# Substitutions in a minibinder against a peptidase S24-like protein

The target is a peptidase S24-like protein from Eubacteriales.

Target sequence: MAKVVKQVKSELIFPIIKEILDTGKSTRITVTGLSMYPFLREHIDSVELSNTSFINIHRGDIVMILRDSNEYVMHRVYRKEIDCFYIVGDAQQWIEGPLRPDQLVAIIIAVWRENKRIECINIWWRLLSSVWLLLLPLRCFIIRTYPKIRKLI

Starting binder: SDEENRRRNREEFERRLAEMDNPSEEERDFLERMYNDPEPYAEVDEEAKDPSNQLLLKKALEAEAKAKAQ

Structure prediction before any mutation:
């Protein structure tokens, strides 16, 4: 049976998400798009968003940011410096930044897959996240092989 | 900049596509979407019961009802 979802335009939903986060509550949204493949699977995974601050983010965290073009993007923190930070999509190789602290909207605190909640503070989740960033130069090779391997299995 | 990010992603997509041996339409679409952000739509699970999902679903439904009333 197909998962029942409500599709909402990004320009409508993200201001609502920001409002919820500003009250100190978390919110859950289903993953759409493939820029965070393979860690986040479109239409399968959901992510829990929480309010955060620049001081509290670290390399390997998945964050939501607002670009100056008014686009909301969810990518992994590659590097943090004293007054800026850099992000990269898990499927991508280009590192985006420098981003200002005021562009930070949210942090992902949990991933939901098959009705199971995986906290992003889980040590195995953090280890895999760190390894994936170390493999940045090899991602195109790894991802190209992974879809074919899944088909054979 | 945002324009530069989009250009770089398109270049990477084209580079990787050129390296593929006889890709299917599905493989090409999958690869292209890895580099295609942001998405124009978000999705909220209509059946999940946890408070973080239910709060967003409620507000999303209210916002759409308000938009339709115009």
């Amino acid at each position: 049976m197909a998962k029942v979802v409500k599709q909402v335009k990004s320009e409508l939903i993200f201001p609502i998400i920001k409002e919820i986060l500003d009250t100190g509550k978390s919110t859950r949204i289903t993953v759409t798009g493939l820029s965070m493949y393979p860690f986040l699977r479109e239409h399968i995974d959901s992510v829990e968003l929480s309010n955060t601050s620049f001081i509290n983010i670290h390399r390997g965290d998945i964050v939501m940011i607002l670009r100056d073009s008014n686009e909301y993007v969810m990518h992994r923190v590659y590097r943090k410096e004293i007054d800026c930070f850099y992000i990269v999509g898990d499927a991508q190789q280009w590192i985006e930044g420098p981003l200002r602290p005021d562009q930070l909207v949210a942090i992902i605190i949990a991933v939901w897959r098959e009705n199971k909640r995986i906290e992003c503070i889980n040590i195995w989740w953090r280890l895999l996240s760190s390894v994936w960033l170390l493999l940045l130069p090899l991602r195109c090779f790894i991802i190209r092989t992974y879809p074919k391997i899944r088909k054979l299995i | 900049s945002d324009e530069e990010n989009r250009r770089r992603n398109r270049e990477e997509f084209e580079r990787r596509l050129a390296e593929m041996d006889n890709p299917s339409e599905e493989e090409r679409d999958f690869l292209e979407r890895m580099y295609n952000d942001p998405e124009p739509y978000a999705e909220v699970d209509e059946e999940a019961k946890d408070p973080s999902n239910q709060l967003l679903l409620k507000k999303a439904l209210e916002a759409e009802a308000k938009a339709k009333a115009q």

All structures and effects on binding described here are computed predictions, not measurements.

## 1. R8V

R8, in the binder's first helix, rests against target W94. Versus the reference, initially the starting binder, R8V is predicted to bind about equally well, and it is not kept. Valine still touches W94, suggesting that this contact needs neither a long side chain nor a charge.

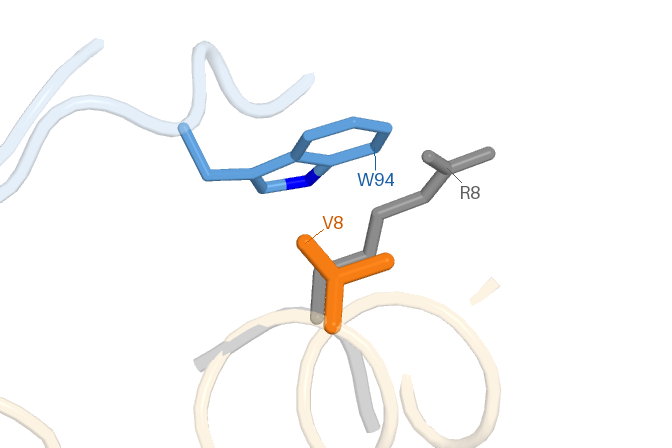
R8V beside target W94, with the old side chain gray, the new one orange and target residues blue. Each close-up shows one of several predicted models, with close polar atoms joined by dashes; some don't hold up in repeat predictions, and the text doesn't count them.

## 2. D2Q and A63K

D2, in the first helix, touches target R67 and hydrogen-bonds to target S69; A63, in the third, touches target L12. When both substitutions enter the reference, predicted binding declines, so they are dropped. Q2 retains only the R67 contact, and K63 meets target I16. Losing the S69 bonds may outweigh removing a negative charge near target E71 and E96, though either substitution could be responsible.

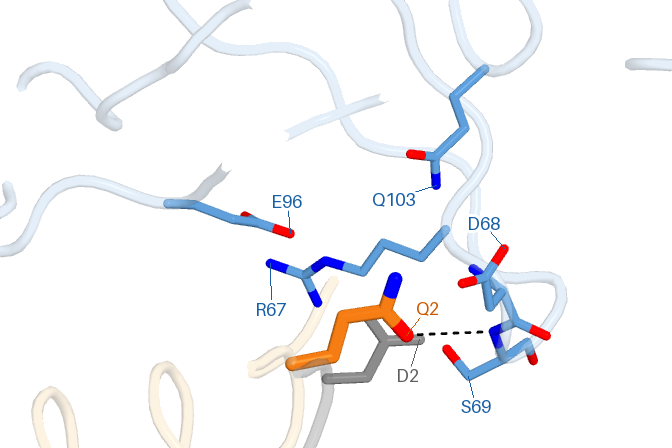
D2Q with target R67, S69 and E96.

## 3. K59R

K59, in the third helix, lies against target I16 and I20. The complex bearing K59R is predicted to be about as tight as the reference, which stays. Arginine gains a salt bridge to target E19 but leaves I20, possibly an even trade.

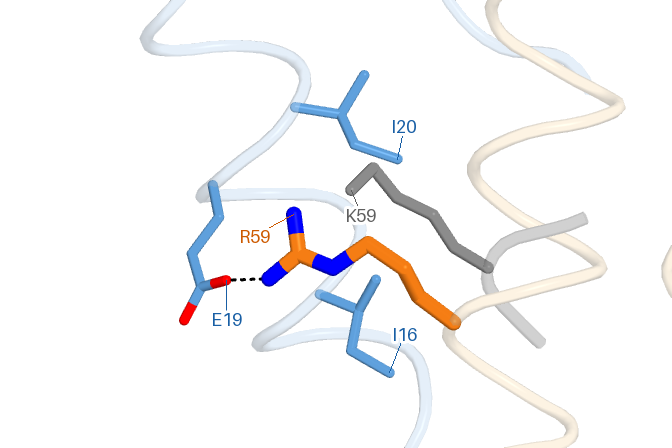
K59R with target I16, E19 and I20.

## 4. E64Q

E64, in the third helix, forms a salt bridge with target K6. Relative to the reference, E64Q seems to leave modelled complex formation unaffected, and it is set aside. Glutamine only grazes the target, so this bridge probably contributes little, as is common for exposed ion pairs.

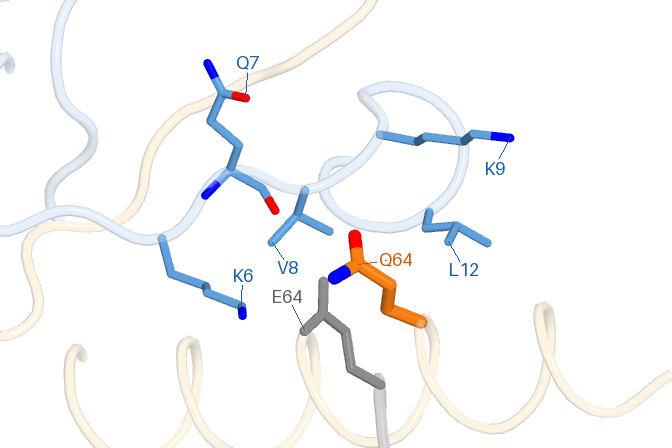
E64Q with target K6, V8 and L12.

## 5. E27D and A42Q

E27, in the second helix, only brushes target K148. A42, in the binder's strand, pairs its backbone with target V8 and touches target I29. The mutant is predicted to bind as well as the reference and is not adopted. D27 makes little contact. Q42 hydrogen-bonds to target S10 and T32 and preserves the backbone pairing, which may matter more here than the side chain.

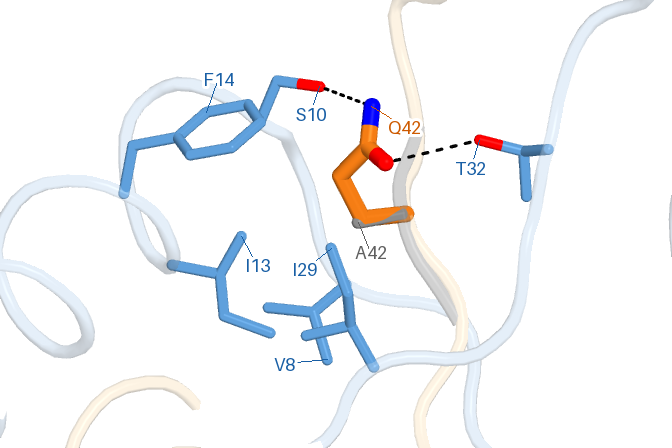
A42Q with target V8, S10, I29 and T32.

## 6. P40E

P40, in the loop before the strand, hydrogen-bonds through its backbone to target S10. With P40E, predicted binding improves greatly, and this mutant becomes the reference. E40 keeps the same bonds, while binder E39 gains hydrogen bonds to target T32 and the backbone of target Y72. Removing proline's rigid ring may let the loop settle more favorably.

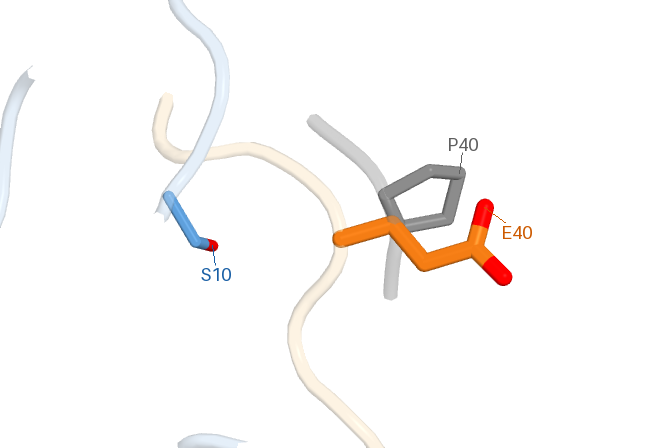
P40E beside target S10.

## 7. A42Q and K59R

In the new reference, A42 nestles against target I13, F14 and I29, while K59 touches target I16 and already pairs with target E19. The doubly substituted complex is predicted to be looser, and the reference stays. R59 merely reproduces lysine's contacts. Q42 again bonds to target S10 and T32, but binder E39 loses its bonds to target T32 and Y72. Glutamine may compete with the rearranged loop, which would explain why it seemed harmless earlier.

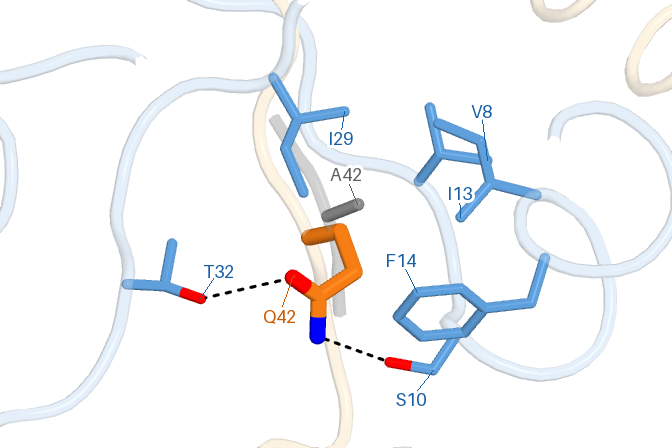
A42Q with target S10, I13, F14 and T32.

## 8. R8K and R16N

In the first helix, R8 touches target W94 and R16 touches target C140. Together, the substitutions are predicted to favor complex formation, and both are carried forward. K8 stays on W94, N16 meets target R144, and binder N9 gains a hydrogen bond to W94. Removing a positive charge near R144 plausibly helps, but neither substitution is tested alone.

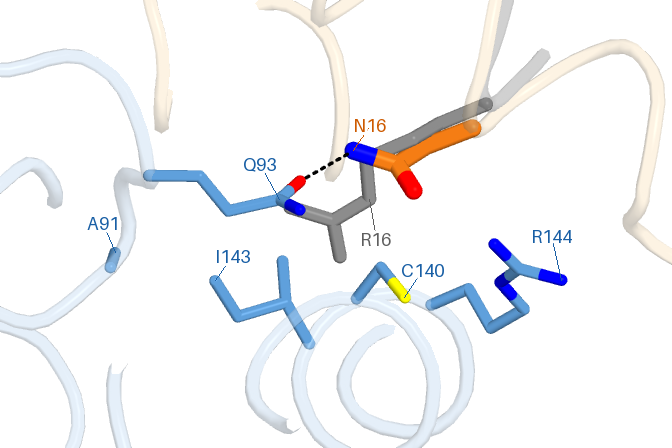
R16N with target C140, I143 and R144.

## 9. N5T and K8R

N5, also in the first helix, touches target R67 and W94 and hydrogen-bonds to target E96; K8 touches W94. This mutant is predicted to bind far worse than the reference and is discarded. Both new residues touch W94, but T5 lacks the E96 bond, and binder N9 loses W94. The helix may sit less well, perhaps because threonine's branched side chain suits helices poorly; the restored arginine could also contribute.

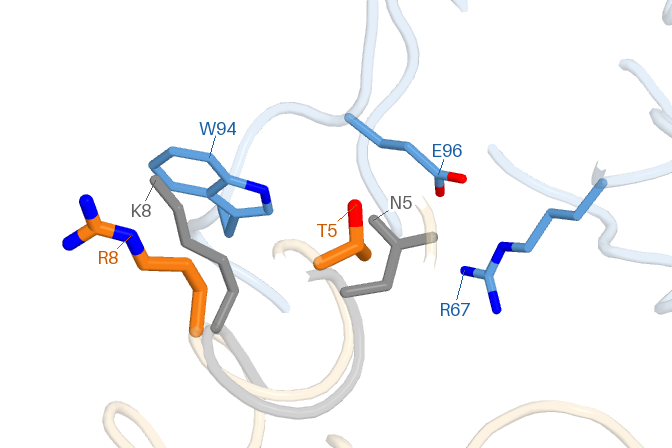
N5T and K8R with target R67, W94 and E96.

## 10. N9L and N53Q

N9, in the first helix, hydrogen-bonds to target Q92 and W94. N53, in the third, touches target T27 and bonds to the backbone of target R28. On making both substitutions, predicted binding declines, so neither is kept. L9 and Q53 remain in contact but lose those hydrogen bonds. Leucine has no polar group to offer, and glutamine may be too long for asparagine's geometry.

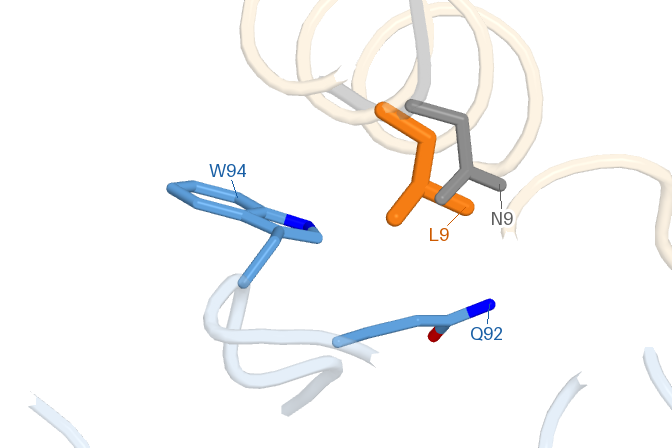
N9L with target Q92 and W94.

## 11. E40Q and S52Q

E40 makes backbone bonds to target S10. S52, in the third helix, touches target K25 and bonds to the backbone of target S26. The mutant complex is predicted to be much looser, and the reference stands. Q40 preserves its bonds, while Q52 shifts toward target T27 and E48. Bulk at 52 or lost charge at 40 could be costly; the contacts do not settle which.

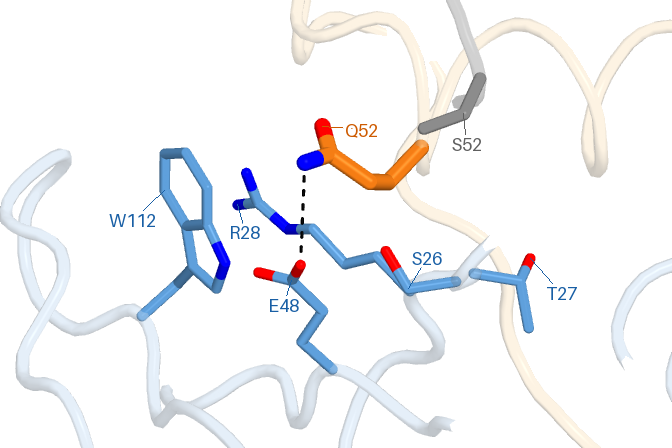
S52Q with target S26, T27 and E48, the earlier binder overlaid on the new pose.

## 12. E19A and F30L

E19, in the first helix, forms a salt bridge with target R144. F30, in the second, touches target L34, Y37, Y146, P147 and R150. The pair is predicted to favor complex formation and becomes the reference. A19 still touches R144, L30 retains P147 and R150, and binder N16 gains target I143. Smaller side chains may let both helices sit more snugly, although their separate effects are unknown.

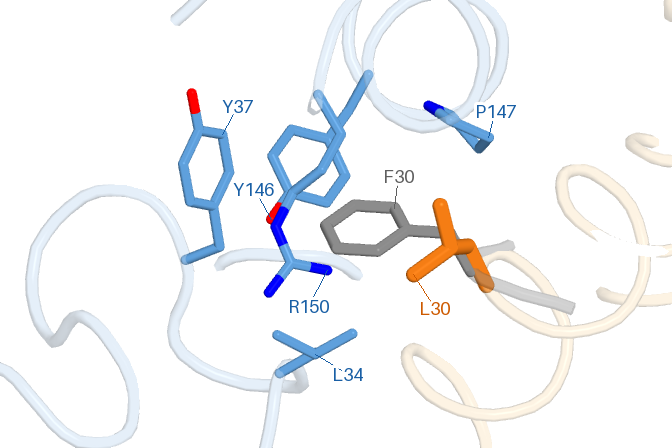
F30L with target L34, Y37, Y146, P147 and R150.

## 13. L31I and K59Y

L31, in the second helix, rests on target P147, and K59 on target I16. Versus the reference, the mutant is predicted to bind worse, and it is dropped. I31 moves to target I143, and Y59 adds target I20. Meanwhile, binder D37 loses its links to target R67, H75 and Q92, perhaps offsetting the added hydrophobic contact.

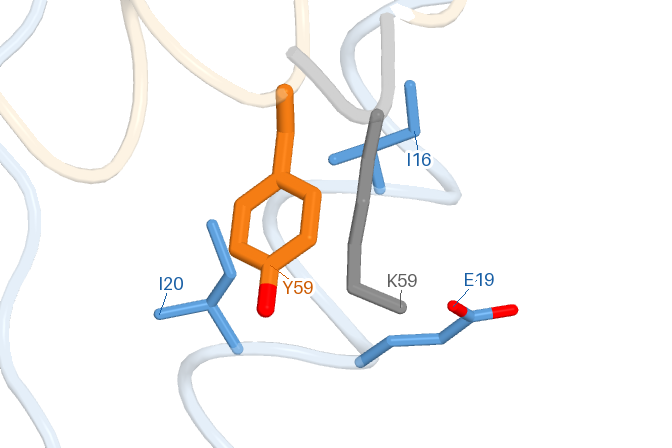
K59Y with target I16, E19 and I20.

## 14. E27M

E27 now lies against target P147 and forms a salt bridge with target K148. When E27M is introduced, predicted binding falls sharply, so glutamate stays. Methionine finds no lasting contact, and binder N16 loses its hold on target R144. The negative charge probably helps anchor the binder against this positively charged target helix.

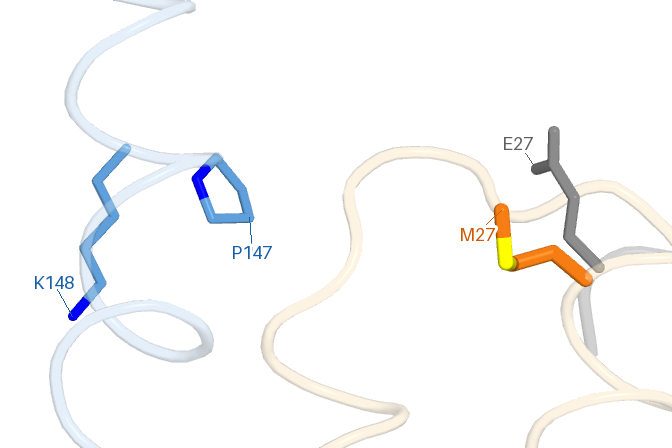
E27M with target P147 and K148.

## 15. E12K and A63R

E12, in the first helix, hydrogen-bonds to the backbone of target Q93 and W94, while A63 only skims target I16. The complex bearing both substitutions is predicted to be far looser, and they are rejected. R63 gains a salt bridge to target E19, but K12 loses the backbone bonds. Lysine cannot accept hydrogen bonds as glutamate does, a plausible cause, though position 63 may share the cost.

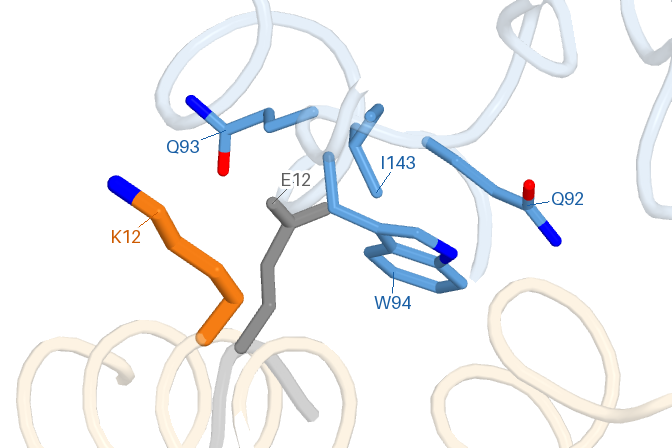
E12K with target Q92, Q93 and W94.

## 16. N22W and L56M

N22, in the loop between the first two helices, scarcely reaches target K148. L56, in the third helix, sits among target I13, I16, I17, I20 and T27. The pair is predicted to strongly disfavor complex formation and is not kept. W22 gains no real contact, and M56 trades I16 for target I29. Such modest changes do not explain so large a decline.

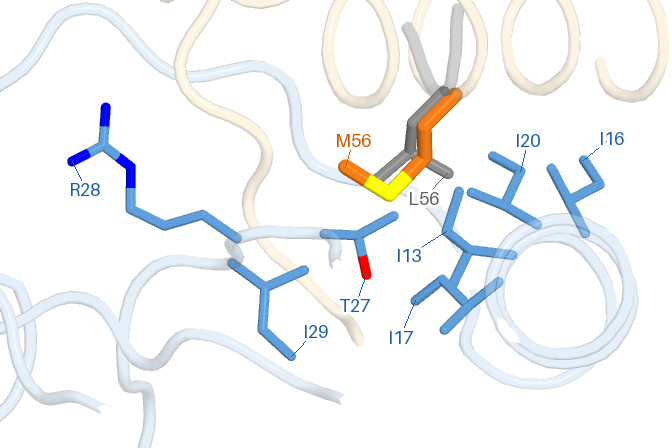
L56M with target I13, I16, I17, I20, T27 and I29.

## 17. L30G and E43K

L30 touches target P147 and R150. E43, in the strand, hydrogen-bonds to target Q7 and pairs its backbone with target T30. The mutant is predicted to bind far worse, leaving the reference unchanged. It cannot be placed reliably on the target, so explanations are tentative: glycine removes a hydrophobic contact and tends to weaken helices, while lysine reverses a charge beside a lysine-rich target segment.

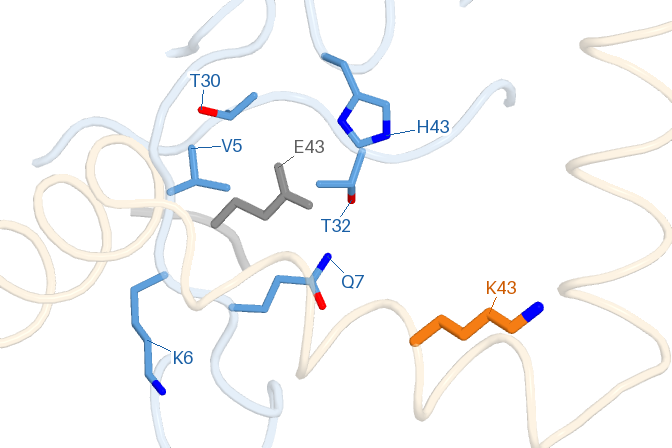
E43K with target Q7, T30 and T32, overlaid on the reference pose.

## 18. N16E and R33I

N16 touches target I143 and hydrogen-bonds to target R144. R33, in the second helix, touches target L34 and forms a salt bridge with target E42. With both substitutions, predicted binding declines steeply, and they are discarded. The binding arrangement is too uncertain to read contacts from. Isoleucine cannot replace the salt bridge, but glutamate at 16 might also fit poorly.

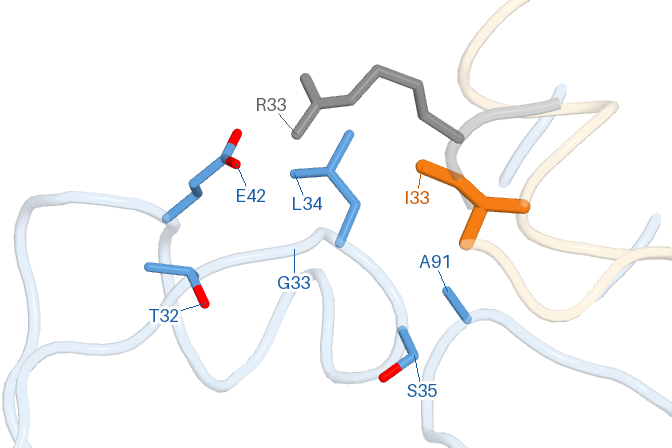
R33I with target L34, S35 and E42.

## 19. R33W and E46K

R33 pairs with target E42, while E46, in the loop after the strand, bonds to the backbone of target V4 and touches target V5 and K6. The mutant complex is predicted to be much looser, so the reference is retained. Again, no dependable arrangement emerges. Losing arginine is common to this mutant and the previous one, hinting that it matters, though K46 could also be repelled by K6.

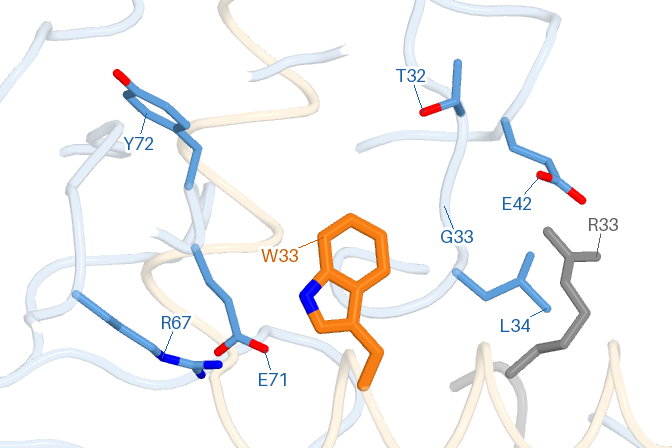
R33W with target L34 and E42, overlaid on the reference pose.

## The best design and what the target favors

The best design is mutant 12, carrying R8K, R16N, E19A, F30L and P40E. It is predicted to bind far better than the starting binder, with a confidently modelled interface.

Final binder: SDEENRRKNREEFERNLAAMDNPSEEERDLLERMYNDPEEYAEVDEEAKDPSNQLLLKKALEAEAKAKAQ

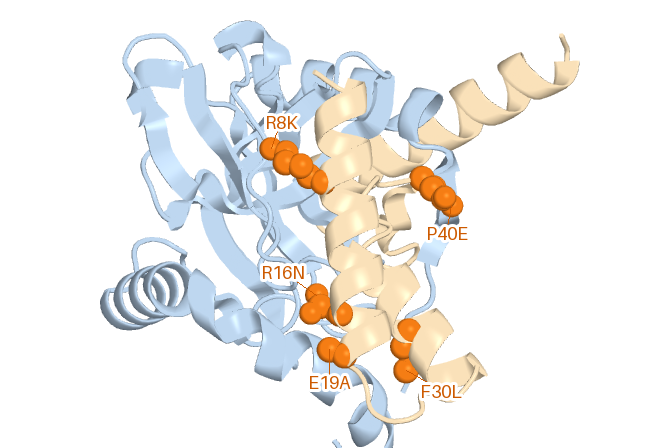
The final complex, with the target pale blue, the binder pale orange and side chains that differ from the start as orange spheres.

The predictions favor a binder whose residues 40 to 46 pair their backbone along target V4 to S10 and with target T30. The clearest single gain comes from glutamate replacing proline at 40, and the clearest single loss from removing glutamate at 27, opposite target K148.

Evidence elsewhere comes mostly from paired substitutions. It favors hydrogen-bonding side chains at binder N5, N9 and E12 around target W94, a neutral polar N16 near target R144, and a positive R33 facing target E42. Small residues suit binder positions 19, 42 and 52, while leucines at 30 and 31 cover target P147, and L56 fills the isoleucine patch around target I17.

The predictions argue against swapping E12, E43 or E46 for lysine, placing glycine at 30, or trading polar anchors for hydrophobic side chains. Salt bridges from binder positions 59, 63 and 64 show no clear predicted benefit.